Designing a minibinder for an exposed beta sheet

An exposed beta sheet poses an awkward chemical problem: a partner must cover nonpolar side chains spread across several strands while satisfying the polar groups around them. The target here was a carbohydrate binding protein from Paenibacillus, and the binder was a 65-residue miniprotein.

Target sequence: MSIINYVANSGFESGLTGWVTSGTVTLNSTYSQTGSNSAQVAGGTSGSYIYKLVSVPDSNNFELMVSLSKNGSGLGPSVIIGVFYFTTGLVYQNTGLLATIPSRLPDGTANNWKTAYFNVEPAFPGATVAQIFITTGLLANSADLLVDDVQLLNSL

Starting binder: GKLIMEPVFVKYKGEERSALRLPLDNNKDGKSVVHDAEENLFFLEDKDGKLKEISYKEAKEFLRN

Here is the predicted structure of the unmutated complex.
Amino acid sequence: MSIINYVANSGFESGLTGWVTSGTVTLNSTYSQTGSNSAQVAGGTSGSYIYKLVSVPDSNNFELMVSLSKNGSGLGPSVIIGVFYFTTGLVYQNTGLLATIPSRLPDGTANNWKTAYFNVEPAFPGATVAQIFITTGLLANSADLLVDDVQLLNSL
Amino acid sequence: GKLIMEPVFVKYKGEERSALRLPLDNNKDGKSVVHDAEENLFFLEDKDGKLKEISYKEAKEFLRN
Repeated sequence: MSIINYVANSGFESGLTGWVTSGTVTLNSTYSQTGSNSAQVAGGTSGSYIYKLVSVPDSNNFELMVSLSKNGSGLGPSVIIGVFYFTTGLVYQNTGLLATIPSRLPDGTANNWKTAYFNVEPAFPGATVAQIFITTGLLANSADLLVDDVQLLNSL
Repeated sequence: GKLIMEPVFVKYKGEERSALRLPLDNNKDGKSVVHDAEENLFFLEDKDGKLKEISYKEAKEFLRN
């Protein structure tokens, strides 16, 4: 059985196409884990976030992999990641993941990246949509978050 | 529905903490799950803003209700 990645534009090579943003989220074409681009989510106390809604089968386990770093050597943000499931009509069903990554991110401008890996609980029967949500913790003067290679994979 | 999560500051045991508030589209009795931004801790926030620490399992069960 082949591995399926349910996230189109996982690596931001089509810019932010398909991604929903709040606050200040920009494309970084200088620093990336793979390809040419990463998503840059403003740190500090901006409350910026990015998410994507993707079509998924219910009752399947998933694995979430994501590449993370900070844009510079300064104070790093922490990262909060969630996976939430909905019906096609966007009625919430259940949560597959809530996780924090502490403010110890590597410096992506020095070509250092962290790959985070999570088991994700399955969607309940009737759910068809997963929201993959990524934000920073609020910390004055923290560096911006760099995000790349956001993958939601089927688990065998 | 609206898929709203709010990066916020909350106060717990006299200390300000960065967190994510999860007042998903179908609110539960005016209460919210709060996910700490650093220590991977979870709280239940009542309508008065008071926090009670809960487990990850309890947080997910609450959101599911």

All structures and outcomes were computed rather than measured, with each effect inferred by comparing predicted interfaces.

At the start, the binder's strands laid M5, L20, L22, H35 and F42 across a nonpolar patch formed by target I80, F84, L98 and F133. Its helix reached target Y92, T95, E121 and F124. Every design mutated the incumbent, meaning the best binder so far, and was judged against it. Residues below belong to the binder unless assigned to the target.

The first design made the helix mutation L63->I, and predicted binding was sharply reduced. Leucine had rested against target Y92, whereas the isoleucine variant could not be placed reliably on the target. Isoleucine branches next to the backbone and suits helices less well, which may have mattered, though the size of the loss went unexplained.

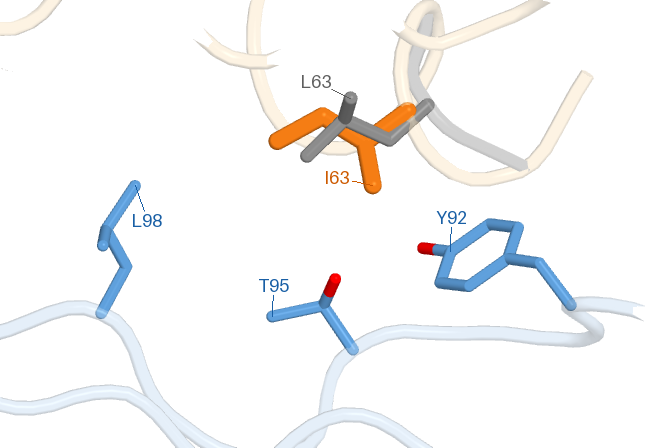
L63->I near target Y92, T95 and L98, with the old side chain gray, the new one orange and target residues blue. The close-ups each come from a single predicted structure, whose polar contacts are dashed; the description keeps to bonds found in a majority of the models.

The mutations L3->A, Y56->L and K60->P came together, and computed binding fell steeply. L3 had only grazed target F86 and Q131. Y56 had packed against target L98 and hydrogen bonded to its backbone, while K60 had touched target T95 and formed a salt bridge with target E121. No dependable complex emerged. The new side chains could make neither polar interaction, and proline probably disturbed the helix, but no single mutation could be blamed.

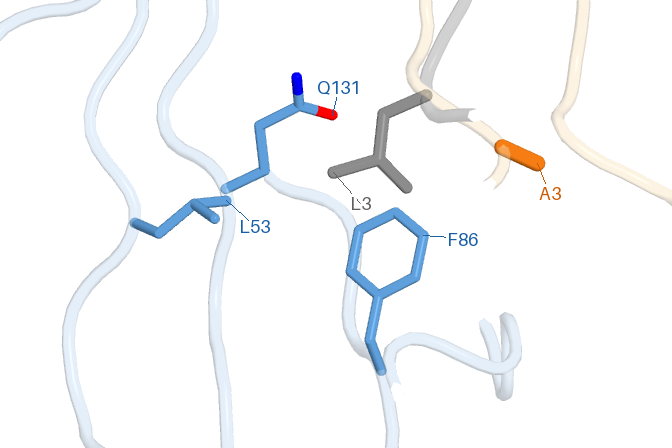
L3->A beside target L53, F86 and Q131.

With S18->Y, in the second strand, the design was predicted to bind far more weakly. Serine had lain against target L138 and hydrogen bonded to its backbone, and with tyrosine the binder's position became uncertain. Both residues carry a hydroxyl, but tyrosine holds it beyond a bulky ring, probably too far out for this close approach.

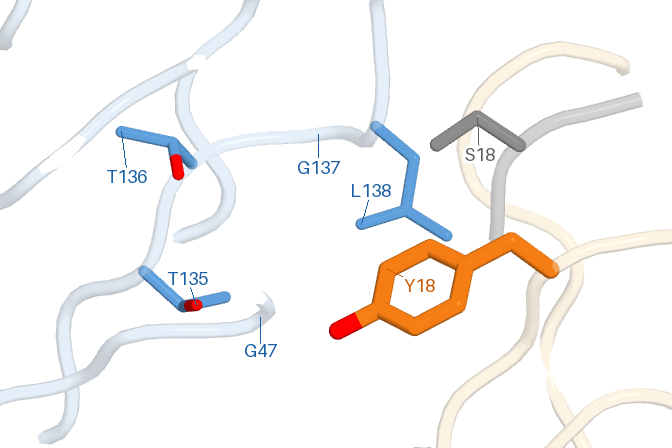
S18->Y near target T135, G137 and L138.

In the third strand, H35->W reduced predicted binding. Tryptophan kept histidine's packing against target I80, L98 and A99 but lost its hydrogen bond to target T100. Nearby, D36, A37 and E38 gave up their bonds to target T100, S78 and S103, respectively, while A37 found target T100 and E38 found target S78. The larger ring seemed to push this polar network into a poorer arrangement.

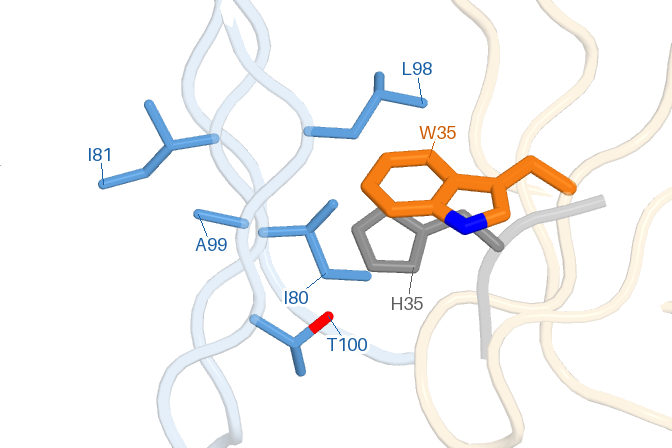
H35->W among target I80, L98, A99 and T100.

In the first strand, M5->L improved predicted binding. Both side chains lay against target F84 and F133. Elsewhere, S18 gained contact with target G137, and E38 lost a hydrogen bond to target S103. Leucine, being less flexible, may have filled the same aromatic niche at a lower entropic cost. This design became the incumbent.

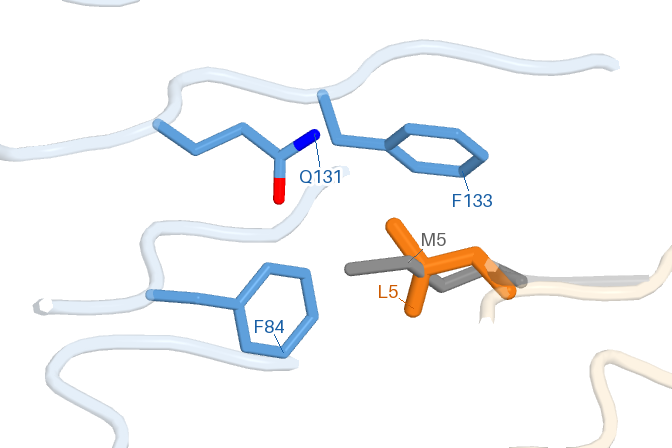
M5->L beside target F84, Q131 and F133.

Next came L63->M, and computed binding went up. Methionine leaned on target Y92 just as leucine had. Its unbranched chain might have adapted better to the ring in this background, but the contacts showed no clear cause. The mutation was carried forward.

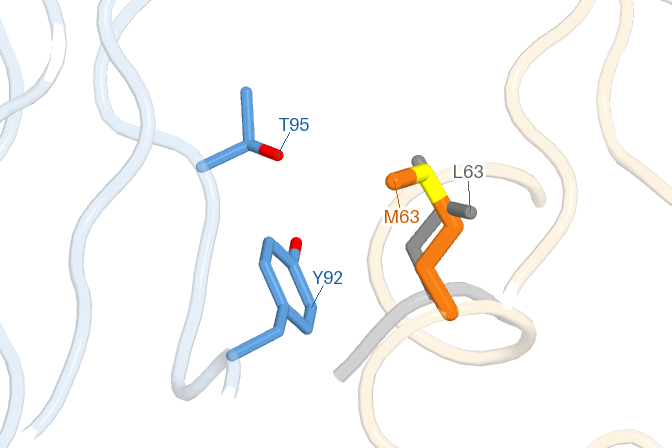
L63->M beside target Y92 and T95.

The design bearing S32->A was predicted to bind more tightly and took over as incumbent. Neither residue at this third-strand position made lasting contact with the target, so the effect was presumably indirect. Y56 regained packing against target L98 and N65 gained a hydrogen bond to the backbone of target Y92, while P7 lost contact with target Y49.

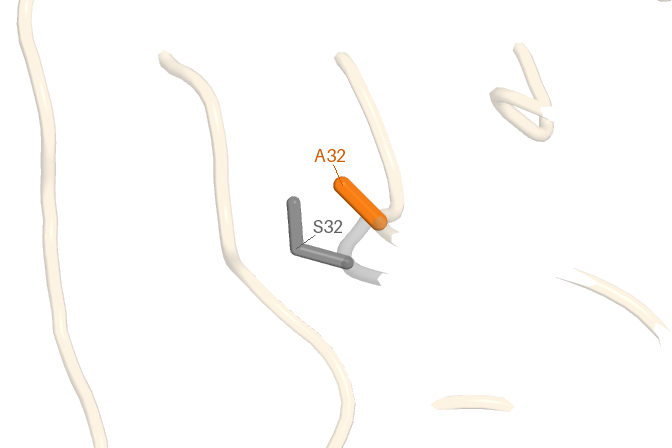
S32->A, with no target residue near enough to draw.

The loop mutation N26->D left predicted binding unchanged and was not kept. Neither the amide nor the carboxylate engaged the target consistently, so the added charge apparently had little to act on.

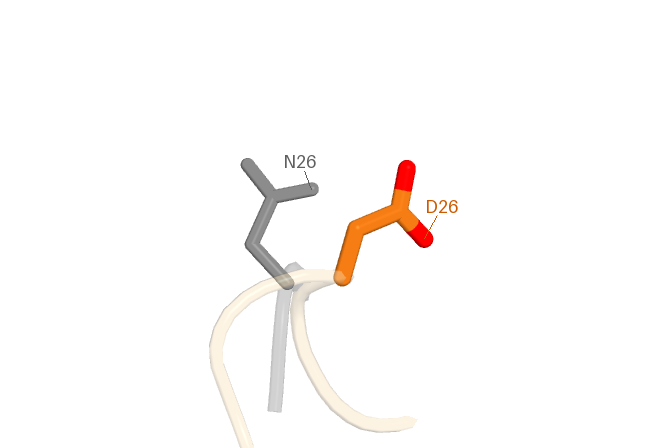
N26->D, with no target residue in drawing range.

Near the amino terminus, K2->R left computed binding about level. Lysine had brushed target Y92, and arginine found no regular partner. Contacts from L22, N40 and N65 to target L98, T100 and Y92, respectively, also lapsed without evident cost. The incumbent stood.

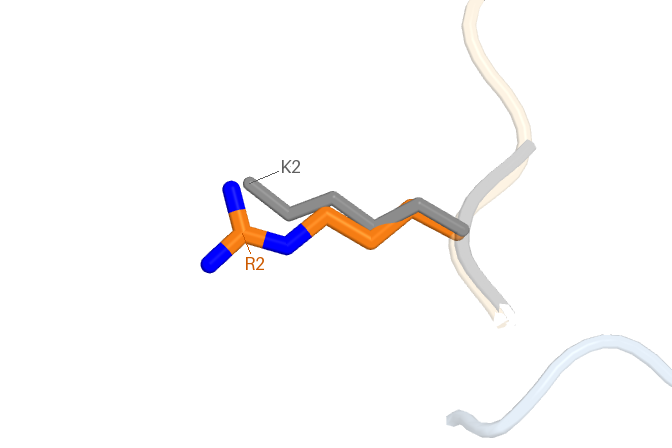
K2->R, with no target residue close enough to show.

After E38->R, predicted binding was greatly reduced. In the incumbent, this loop glutamate only skimmed target T100 and P102, yet the arginine variant had no trustworthy placement. Charge reversal or extra length may have upset the loop's fit, since such light contacts could hardly explain the loss.

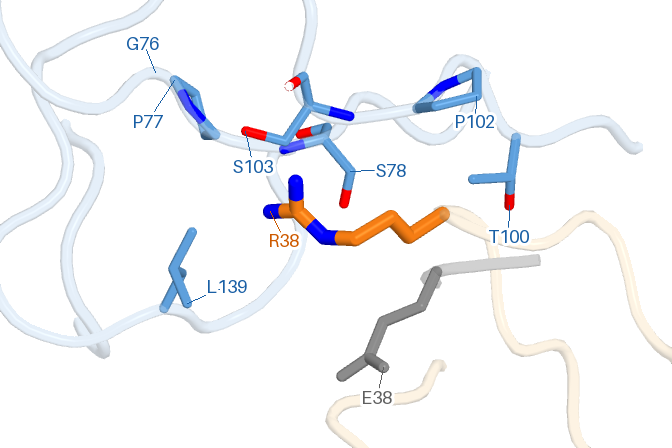
E38->R laid onto the incumbent's pose, near target S78, T100, P102 and S103.

The reversion M63->L made no appreciable difference to computed binding, so methionine stayed. Either residue covered target Y92. Methionine's earlier advantage was no longer apparent with A32 present, suggesting that it depended on the surrounding sequence or was never robust.

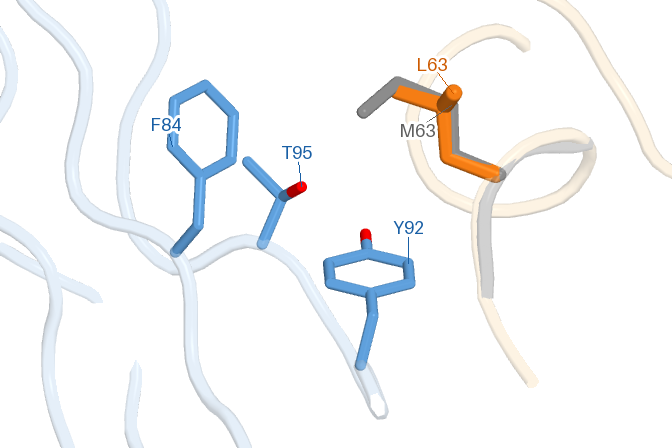
M63->L near target F84, Y92 and T95.

Combining P23->R, S55->T and M63->L improved predicted binding, and all three entered the incumbent. Positions 23 and 55 had no persistent target contact before or after, and position 63 remained against target Y92. L24 now also met that tyrosine and P7 returned to target Y49, while N40 left target T100 and N65 lost hydrogen bonds to target Y92 and Q93. Removing a proline may have regularized the second strand and repositioned L24. The reversion alone had been neutral, but neither of the other mutations was tested separately, so the credit belonged to the set.

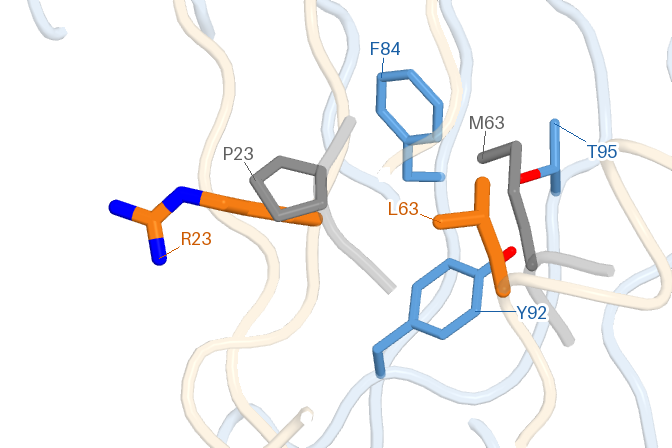
M63->L and P23->R, with target F84, Y92 and T95.

With L5->F, computed binding went down. Phenylalanine retained leucine's contacts with target F84 and F133 and added target Q131. P7 shifted from target Y49 to target L138, L20 reached target T135, and E38 hydrogen bonded to target S103. More contacts did not mean a better fit. Since leucine also outperformed methionine, this niche appeared to prefer a compact aliphatic group.

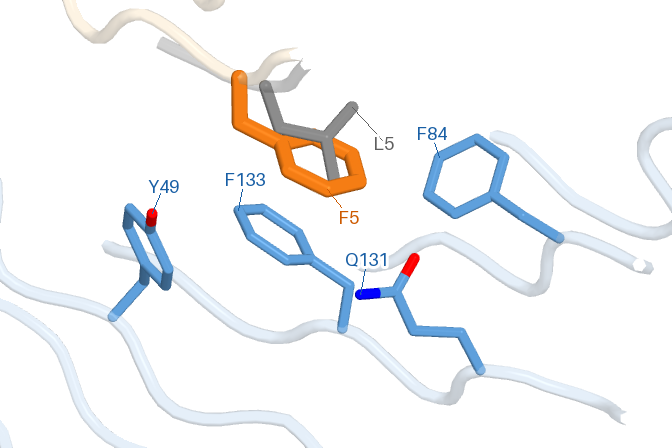
L5->F among target Y49, F84, Q131 and F133.

Back in the helix, L63->Q gave a design predicted to bind more weakly. Glutamine did not maintain leucine's contact with target Y92, and L22 came away from target L98. Glutamine resembles methionine in length, so its polar amide was the likely liability. The isoleucine result suggested that shape mattered here as well.

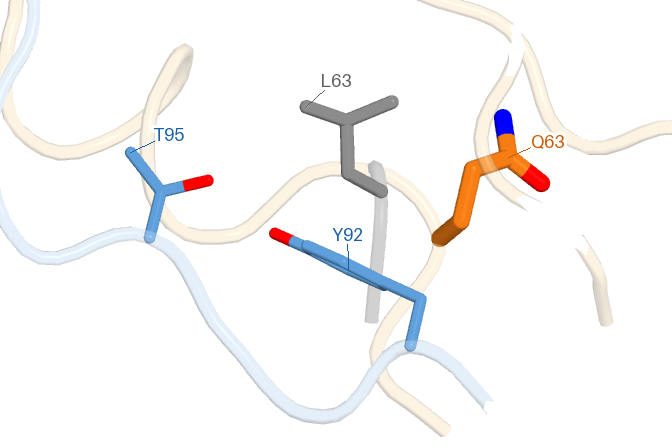
L63->Q beside target Y92 and T95.

For G1->K, predicted binding was unchanged, and glycine was retained. Lysine preserved the main-chain hydrogen bond with target Y92 and added packing against that residue. The bond needed no side chain, and an extra contact from a flexible terminus probably offered little.

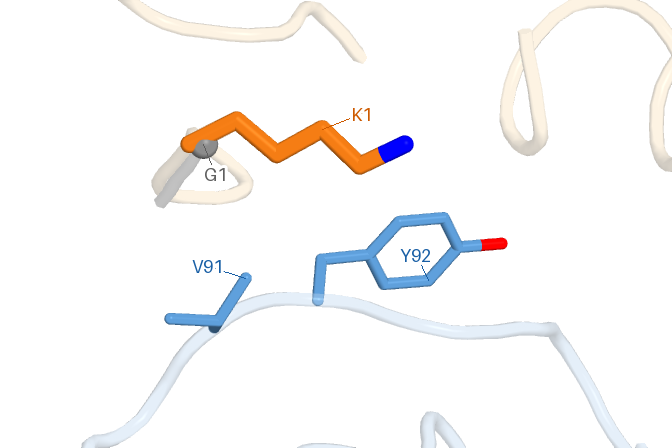
G1->K beside target V91 and Y92.

K2->R was then tried in the newer background, and computed binding held steady. Lysine and arginine each made only glancing contact with target L90, consistent with a peripheral position indifferent to this conservative exchange. Lysine remained.

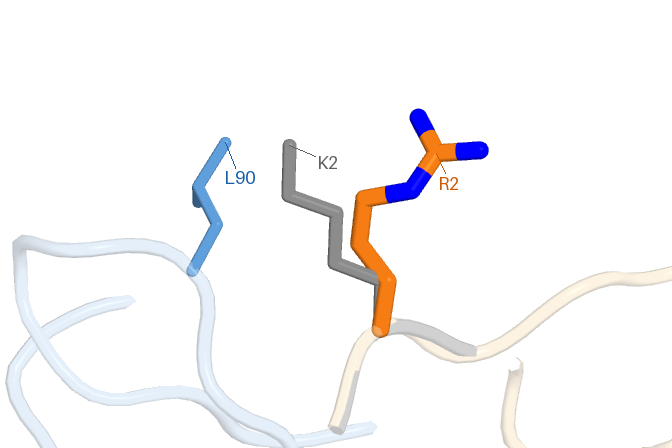
K2->R near target L90.

The first-strand mutation P7->H left predicted binding essentially where it was. Proline had touched target G47 and Y49. Histidine lay against target G47, T135 and L138, hydrogen bonding to target T135 and the backbone of target T136. E38 and L63 also gained bonds to target S103 and Y92, respectively. However, G1 lost its bond to target Y92, L3 left target F86, and F9 left target T45. Gains and losses plausibly cancelled, and proline stayed.

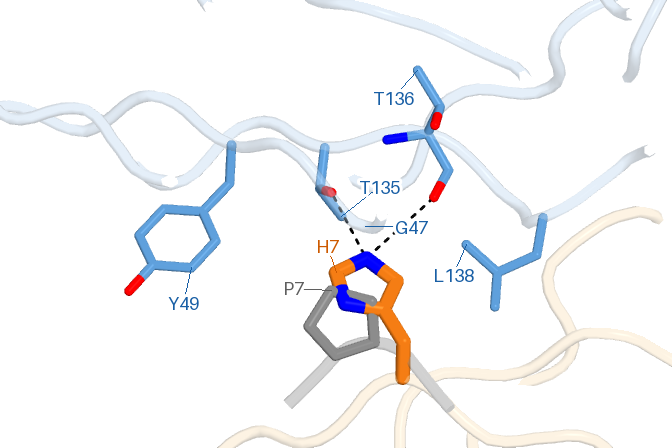
P7->H among target G47, Y49, T135, T136 and L138.

In the loop after the third strand, A37->R sent computed binding far down. Alanine had nestled against target I80 while its backbone hydrogen bonded to target S78. Arginine touched target S78, I80, G137 and L139, but the hydrogen bond was gone. A long, charged side chain probably crowded the loop and was costly to strip of water beside nonpolar residues.

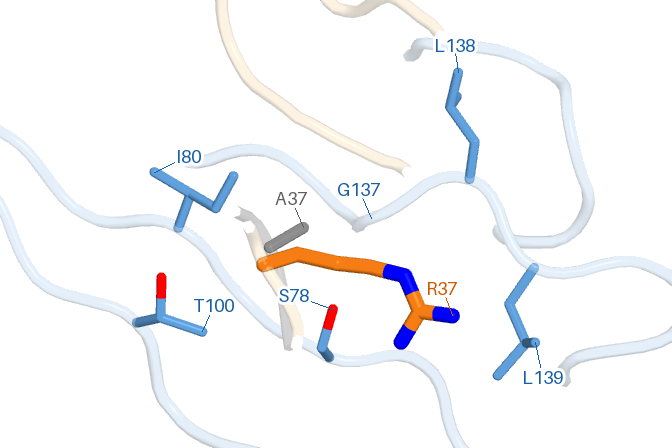
A37->R among target S78, I80, G137 and L139.

The best design overall carried M5->L, P23->R, S32->A and S55->T, with position 63 back at its original leucine. It was predicted to bind far more tightly than the starting binder, through a confidently modelled interface. Of its four changed residues, only L5 contacted the target steadily.

Final binder: GKLILEPVFVKYKGEERSALRLRLDNNKDGKAVVHDAEENLFFLEDKDGKLKEITYKEAKEFLRN

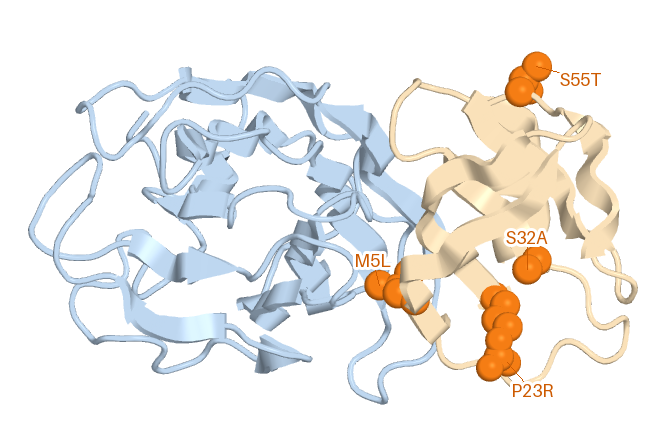
The final complex, with the target pale blue, the binder pale orange and side chains that differ from the start as orange spheres.

For this target, the predictions favored a broad, closely fitted nonpolar face. L3, L5, L20, L22 and F42 covered target I80, F84, F86, L98 and F133, with leucine the best residue tried at position 5. P7 and F9 extended that cover to target Y49 and L138, while L3, L24 and L63 gathered around target Y92. Position 63 suited leucine or methionine. Behind the interface, the predictions favored alanine at 32 and the set of mutations that included R23 and T55.

Around the nonpolar face, the favored designs kept precise polar contacts: a small hydroxyl at 18 for the backbone of target L138, histidine at 35 for target T100, and alanine at 37 with its backbone bonded to target S78. They also retained glutamate at 38, Y56 against target L98, and K60 paired with target E121. The predictions argued against larger aromatic groups at 5, 18 and 35, arginine at 37 or 38, and isoleucine or glutamine at 63. Added bulk was best avoided where a smaller residue already fitted and made a hydrogen bond.